Student: The target is the C-deglycosylation enzyme beta subunit from Micrococcales: MLETALREDALTAVPGGFELRLGLPWIRSMPLSSIAGLSVAVDGVGVEPGELSVMLGRRRVQPAALQAEPGWWFVQDRLVLEGQRKLSRGPHDVAVDLLLMVPYLQARPGSPLVLPFHLEARLGLDRVPVPSVSRDVA

The starting binder is a nanobody, numbered sequentially along its chain: QVQLVESGGGLVQPGGSLRLSCVDSRSISSSIYMNWYRQAPGKERELVAALSRYGYPYYADSVKGRFTISRDNAKNTVYLQMRDLKPEDTAVYYCNLLEPNSFEGGPWGQGTQVTVSS

The predicted pose of the binder on its target:
């Protein structure tokens, strides 16, 4: 589950930086508005908040704006993140911190109403896409 | 024993301000999220604000523009600055510091009561 969130073809170069395709690390599809926090680090260095965007089709939105989005993140699909940092060829250590609001999840007293995920993988830049049913979240 | 201690609550008039503090004896820099929640009588606990370890803030729509979350790592303290308080902000406020992939969460403190009434 956590390992499938960052597939081998997740990291691609684009003009001005990179795109990162992130799978949902939860077992049920969630509204985009369930994302309460989102941050990315590459090779141990965080992407500045103003340099990280979420791509929803042709729209570029700030991560904080996701709480107003009406769309869904389906379990098979990938959220497209764009970072304004040029990456060298070769492997990179990518880390994503994600906070998901799951209002009905309480395992016991003191359990949070939200879930904190730390997702990491060593990814090659511009690996050949692996065929799948996944689509980009729009 | 490790406990989160919330403070700074009180009785204020509508339009007033309060600054809540959350102190943990551990370093807050090891947490991936520093969150504030609130719970009004008869309601479920809700997330009010969150701050990632890289400084990305989140605010619930009901408080956006009025509340500011911040941290002071040297003091192991997370703050919630509340301005333009409204009666609907009345609740017990709790902080929670989240570790990676911890679905059980950490311990909750007793919280701090905020009451907005004329």
């Amino acid at each position: 589950m956590l390992e499938t969130a960052l597939r081998e073809d997740a990291l691609t170069a684009v003009p001005g930086g990179f795109e990162l395709r992130l799978g949902l690390p939860w077992i049920r599809s969630m509204p985009l508005s369930s994302i309460a926090g989102l941050s990315v680090a590459v090779d141990g260095v965080g992407v500045e908040p103003g340099e990280l965007s979420v791509m929803l089709g042709r729209r570029r939105v700030q991560p904080a704006a996701l709480q107003a989005e009406p769309g869904w993140w389906f379990v098979q699909d990938r959220l497209v993140l764009e970072g304004q940092r040029k990456l060298s060829r070769g492997p990179h250590d990518v880390a994503v911190d994600l906070l998901l609001m799951v209002p009905y999840l309480q395992a016991r007293p003191g359990s949070p109403l939200v879930l904190p995920f730390h997702l990491e993988a060593r990814l090659g830049l511009d690996r050949v896409p692996v065929p799948s049913v996944s689509r980009d979240v729009a | 024993q490790v406990q989160l201690v919330e403070s700074g609550g009180g009785l204020v008039q509508p339009g007033g301000s309060l600054r809540l503090s959350c102190v943990d004896s551990r370093s807050i820099s090891s947490s991936i999220y520093m969150n504030w929640y609130r719970q009004a009588p008869g309601k479920e606990r809700e997330l009010v604000a969150a701050l990632s370890r890289y400084g990305y803030p989140y605010y619930a729509d009901s408080v956006k523009g009025r509340f500011t979350i911040s941290r002071d790592n040297a003091k192991n303290t997370v703050y919630l600055q509340m301005r333009d308080l409204k009666p609907e902000d009345t609740a017990v406020y709790y902080c929670n510091l989240l570790e990676p992939n911890s679905f059980e969460g950490g311990p909750w403190g007793q919280g701090t009561q905020v009451t907005v009434s004329s």

Tutor: Every structure and change in binding described here is a prediction, not a measurement.

Student: If we make the replacement F103I in the binder, do we lose affinity?

Tutor: No, predicted affinity is about the same. F103, in CDR3, rests against target L115 and F117, whereas isoleucine only grazes L113, V114 and L115. Binder Y33 loses some contacts too, while binder E44 gains one with target G110, perhaps compensating. The starting design remains the reference, the best so far, on which the next candidate is built.

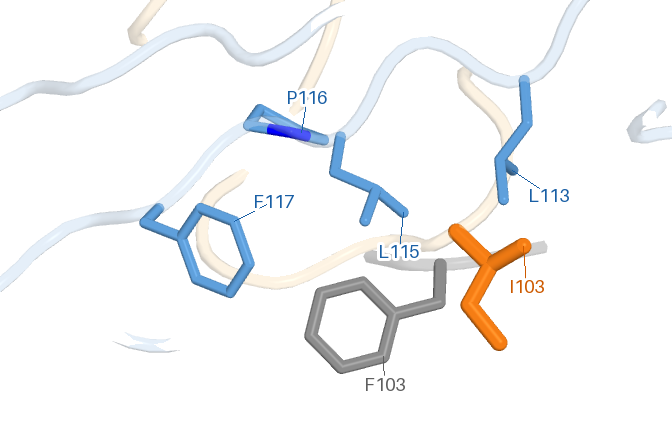
F103I beside target L113, L115, P116 and F117, with the old side chain gray, the new one orange and target residues blue. These views use one predicted model apiece and draw its polar contacts as dashes; the discussion ignores those that don't recur across predictions.

Student: What consequence do R53K and Y58K have for binding?

Tutor: Predicted binding becomes much weaker. In CDR2, R53 forms a salt bridge with target D97 and a hydrogen bond to H118, while Y58 lies against target A36, Q67 and M101. This candidate has no reliable pose. Lysine keeps arginine's charge but may poorly replace an aromatic ring, though the two effects cannot be separated.

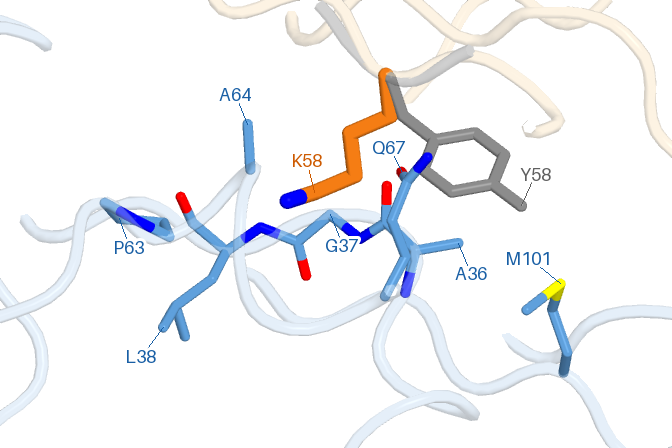
Y58K overlaid on the earlier pose, near target A36, Q67 and M101.

Student: Are I32Q and N101K likely to be harmful?

Tutor: Yes, they are predicted to weaken binding. I32, in CDR1, touches target D97 and P116, and N101, in CDR3, hydrogen-bonds to the target backbone at P116 and H118. Longer polar side chains may fit this strand poorly, but the candidate's placement is too uncertain to tell.

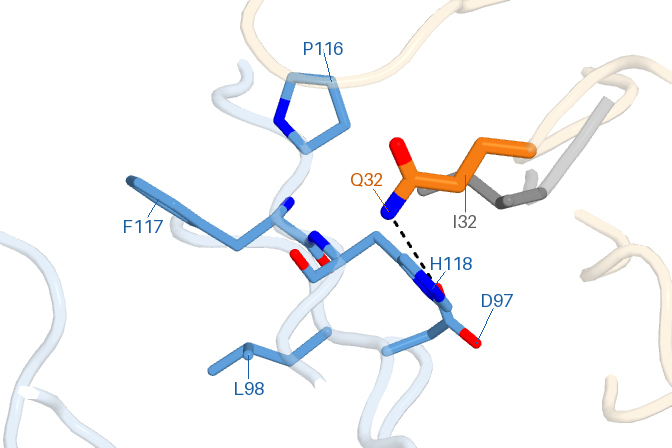
I32Q with target D97, P116 and H118.

Student: Do we lose affinity with R53Q, Y54V and L98D?

Tutor: Yes, computed affinity falls sharply, and no dependable pose emerges. Together they remove the charge paired with target D97, the CDR2 ring against target A41 and G46, and the CDR3 leucine on target P116. Burying aspartate beside that proline could be costly, but any of the three may contribute.

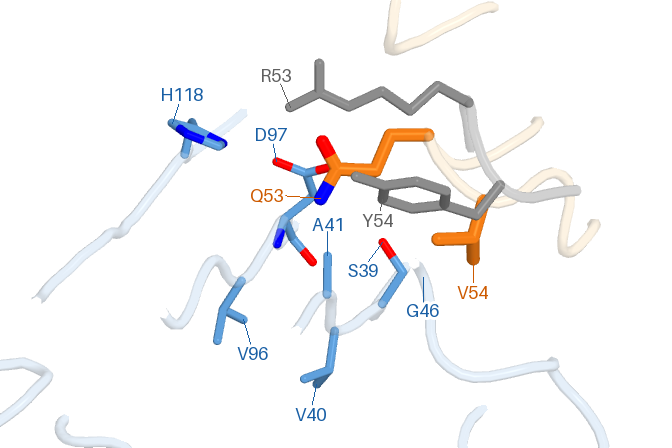
Y54V and R53Q overlaid on the earlier pose, near target A41, G46, D97 and H118.

Student: What do Y33I and N35Y do to binding?

Tutor: Modelled binding becomes far weaker. In CDR1, Y33 covers target G37, D97, L98 and L99 and bonds to nearby backbone, while N35 just brushes target L99 and V114. Losing one ring and adding another could spoil the fit, although there is no trustworthy pose to confirm it.

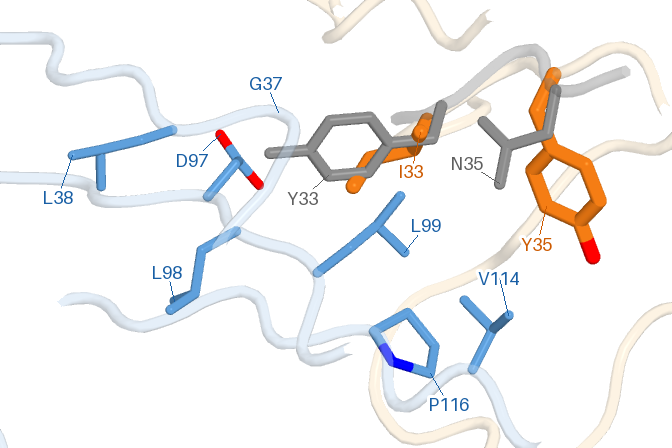
Y33I and N35Y with target G37, D97, L98, L99 and V114.

Student: Is combining Y54Q, G105K and G106D likely to hurt?

Tutor: Yes, the predicted harm is large, and the binder cannot be placed with confidence. Position 54 gives up the ring that meets target A41 and G46. Neither CDR3 glycine contacts the target steadily, so any effect of replacing them may come through loop shape or added charge.

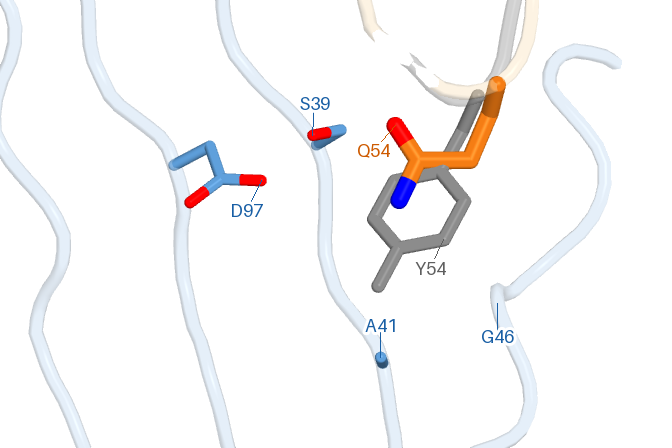
Y54Q overlaid on the earlier pose, near target S39, A41 and G46.

Student: If we make R53S and P100A, do we lose affinity?

Tutor: No, we gain predicted affinity, and both replacements enter the reference. Serine gives up the salt bridge to target D97 and the bond to H118, barely reaching D97. In CDR3, alanine sits against target H118 as proline does. Binder Y58 also loses contact with target Q67. These contacts don't explain the gain, and neither replacement can take sole credit.

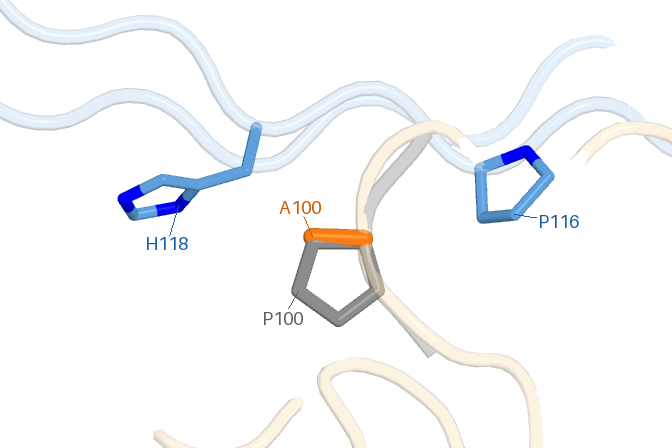
P100A with target P116 and H118.

Student: What consequence does Y56T have?

Tutor: Binding is predicted to weaken. This CDR2 tyrosine spans target S39, V47, P49 and L52 and hydrogen-bonds to the V47 backbone. Threonine keeps only S39, apparently too short for the rest. Binder Y33 also shifts its contacts, and binder I32 comes away from target D97 and P116.

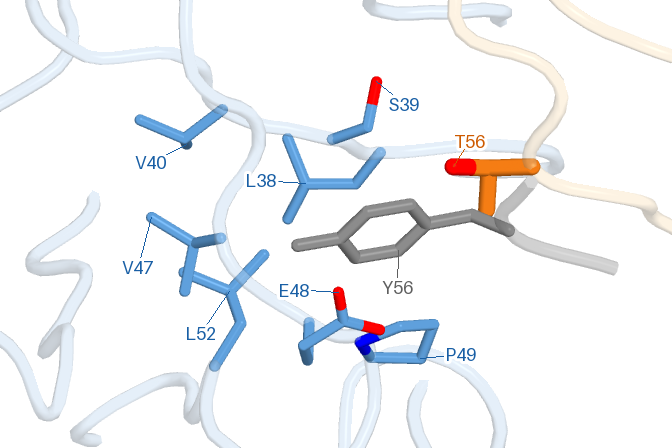
Y56T with target S39, V47, P49 and L52.

Student: Are Y33H, N35H and Y58I likely to be harmful?

Tutor: Yes, much weaker binding is expected. Histidine offers a smaller, more polar ring to the target patch around G37 and L99, a second histidine arrives nearby, and isoleucine replaces the ring on target A36. Poorer packing is plausible, but no clear pose shows the new contacts.

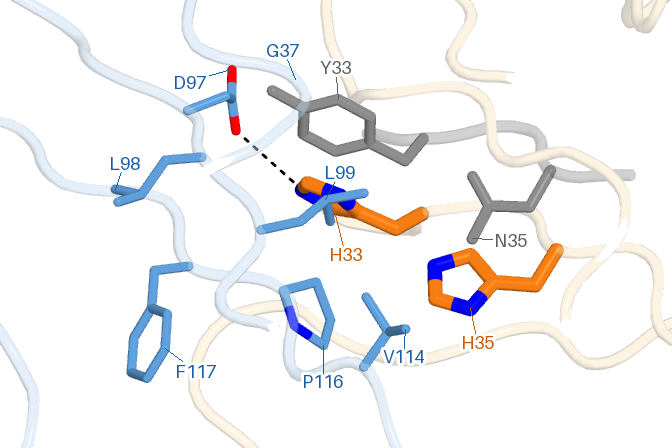
Y33H and N35H with target G37, D97, L98 and L99.

Student: Would S52Y with Y58F cost us affinity?

Tutor: Yes, predicted affinity drops steeply, leaving no convincing pose. S52, in CDR2, lightly touches target S39, and a bulky tyrosine might crowd that spot. Position 58, beside target A36, loses only its hydroxyl. This pair alone cannot tell us which matters more.

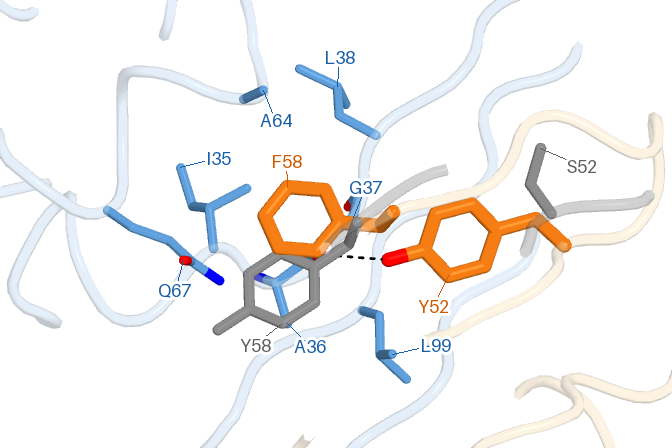
Y58F and S52Y with target A36, G37, L38 and Q67.

Student: What does Y58F do by itself?

Tutor: Computed binding becomes weaker, though less so, suggesting that S52Y adds harm of its own. Phenylalanine keeps target A36 and adds Q67, and binder S52 gains a hydrogen bond to target S39. However, binder I32 and F103 both lose their packing against target P116. The hydroxyl may help set how the whole binder sits.

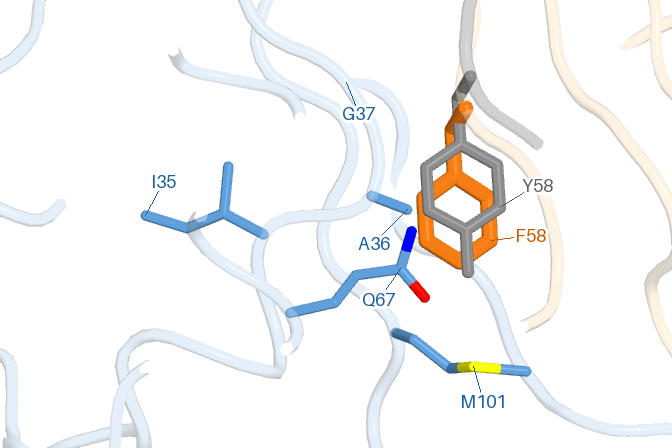
Y58F with target A36, G37 and Q67.

Student: Are L98V and N101Q likely to damage binding?

Tutor: Yes, severely, according to the prediction. Binder L98 leans on target P116, and binder N101 bonds to the backbone of target P116 and H118. Both replacements look conservative, but shortening one side chain and lengthening the other may upset this pairing. The new pose is too uncertain to check that.

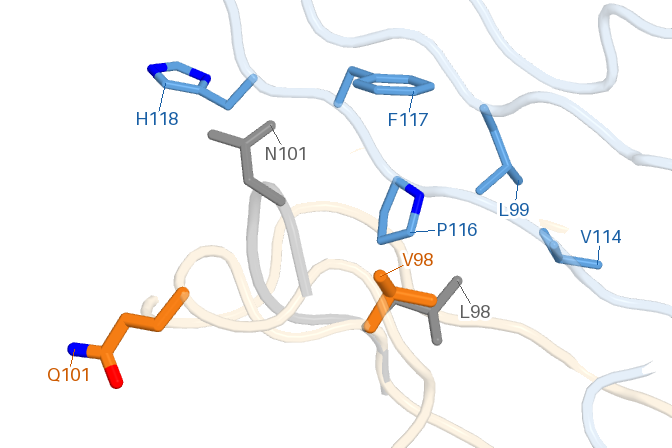
L98V and N101Q overlaid on the earlier pose, near target P116, F117 and H118.

Student: If we make I32T and S102L, does affinity fall?

Tutor: Yes, modelled affinity falls. Threonine loses isoleucine's hold on target D97 and P116, and binder Y33 trades its bonds to the target's L38 and D97 backbone for others. Position 102, in CDR3, only skims target P116 either way. That points toward I32T without isolating it.

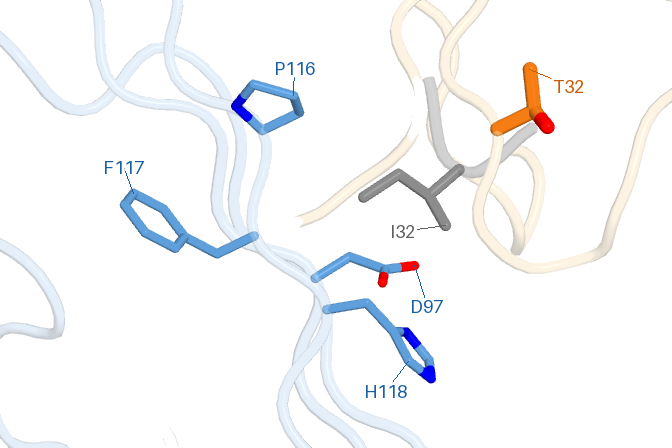
I32T with target D97, P116 and H118.

Student: What consequence does Y33F have for binding?

Tutor: Predicted binding becomes stronger, and this candidate becomes the reference. The ring still covers target G37, D97, L98 and L99, although the hydrogen bonds to the L38 and D97 backbone disappear. Binder D61 gains a backbone hydrogen bond to target Q67. The ring seems to be what counts, and the hydroxyl's bonds may not repay the cost of taking it out of water.

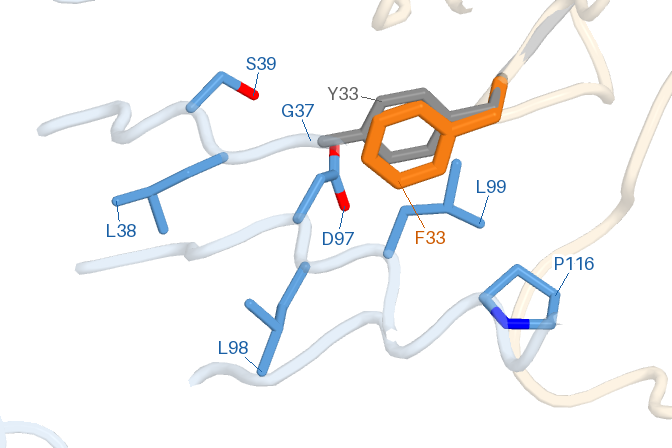
Y33F with target G37, L38, D97, L98 and L99.

Student: Are Y54L, L98N and S102D likely to be harmful?

Tutor: No, they are predicted to be beneficial, and all three join the reference. Leucine at 54 keeps target S39 and G46 and exchanges A41 for V40. Asparagine at 98 still meets target P116, which aspartate at 102 barely reaches. Binder E44 loses its packing against target G110, and binder S53 a hydrogen bond to target D97. The contacts reveal no clear source for the gain.

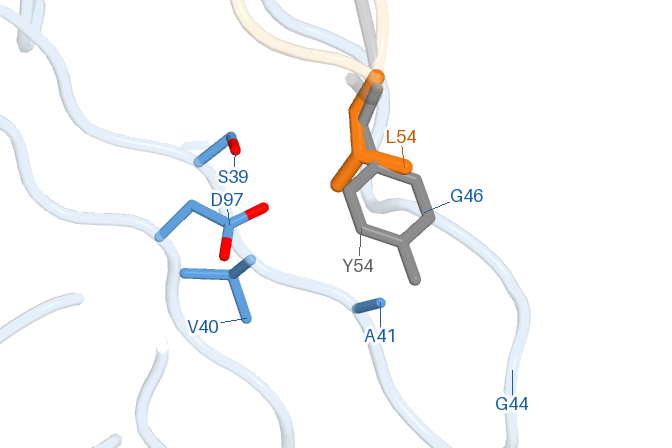
Y54L with target S39, V40, A41 and G46.

Student: Do we lose affinity with E104D?

Tutor: Yes, computed affinity declines. This CDR3 glutamate just reaches target R108, while the shorter aspartate makes no lasting contact, possibly weakening a charge attraction. Farther away, binder L54 and Y56 lose packing against target G46 and V47, respectively.

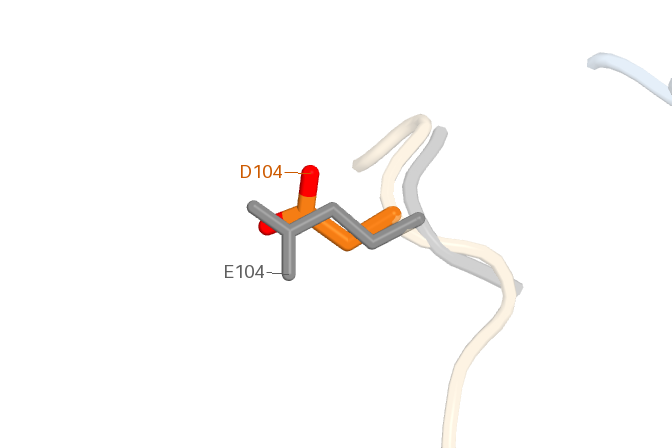
E104D, with no target residue close enough to be drawn.

Student: How do M34G, S52L and N98L affect binding?

Tutor: Binding is expected to weaken. Leucine at 52 swaps a hydrogen bond to target S39 for contact with G37, L38, D97 and L99, and leucine at 98 adds target V114. Yet binder I32 loses target D97 and P116, and binder F33 loses target G37. The added bulk may displace CDR1, or glycine may loosen it, even though binder M34 has no steady target contact.

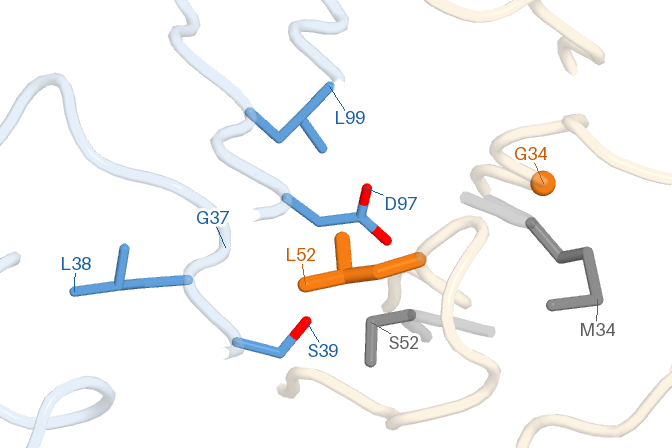
S52L and M34G with target G37, L38, S39, D97 and L99.

Student: Is I32V with F103M likely to be harmful?

Tutor: Yes, a large loss is predicted. Valine meets target H118 instead of D97 and P116. Methionine keeps target L115 and finds W26 but leaves P116 and F117. Binder Y58 also loses target G37 and L38. Since F103I alone is tolerated in the starting design, the trouble may lie with valine, with methionine specifically, or with changing both sites at once.

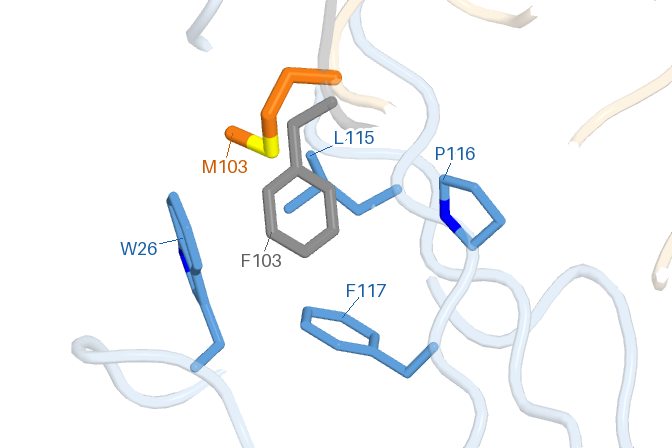
F103M with target W26, L115, P116 and F117.

Student: Which design is best overall?

Tutor: The reference carrying Y33F, R53S, Y54L, L98N, P100A and S102D. It is predicted to bind far better than the start, with a confidently modelled interface: QVQLVESGGGLVQPGGSLRLSCVDSRSISSSIFMNWYRQAPGKERELVAALSSLGYPYYADSVKGRFTISRDNAKNTVYLQMRDLKPEDTAVYYCNLNEANDFEGGPWGQGTQVTVSS

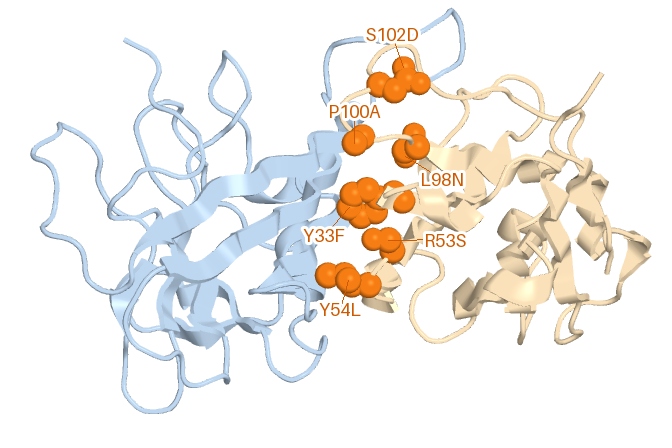
The final complex, with the target pale blue, the binder pale orange and side chains that differ from the start as orange spheres.

Student: So what does this target want from a binder?

Tutor: The predictions favor hydrophobic packing across its strands, supported by hydrogen bonds to its backbone. In CDR1, that means isoleucine at 32 against target D97 and P116, and phenylalanine at 33 over target G37 and D97 to L99.

In CDR2, they favor tyrosines at 56 and 58. The first reaches target P49 and L52 and bonds to the V47 and E48 backbone, and the second, in the final design, bonds to the backbone of target L38. A small serine suits 52, while serine at 53 and leucine at 54 do well in combination with other replacements, so the salt bridge to target D97 appears dispensable.

In CDR3, they favor keeping N101 against the backbone of target P116 and H118, a hydrophobic side chain such as phenylalanine at 103 near target L115, and glutamate at 104. The framework adds contacts around target Q67, M101 and G110.

They argue against threonine at 56, phenylalanine at 58 and aspartate at 104. Less certainly, because these come only in combinations, they also disfavor bulk at 35 or 52 and replacing binder I32 or N101.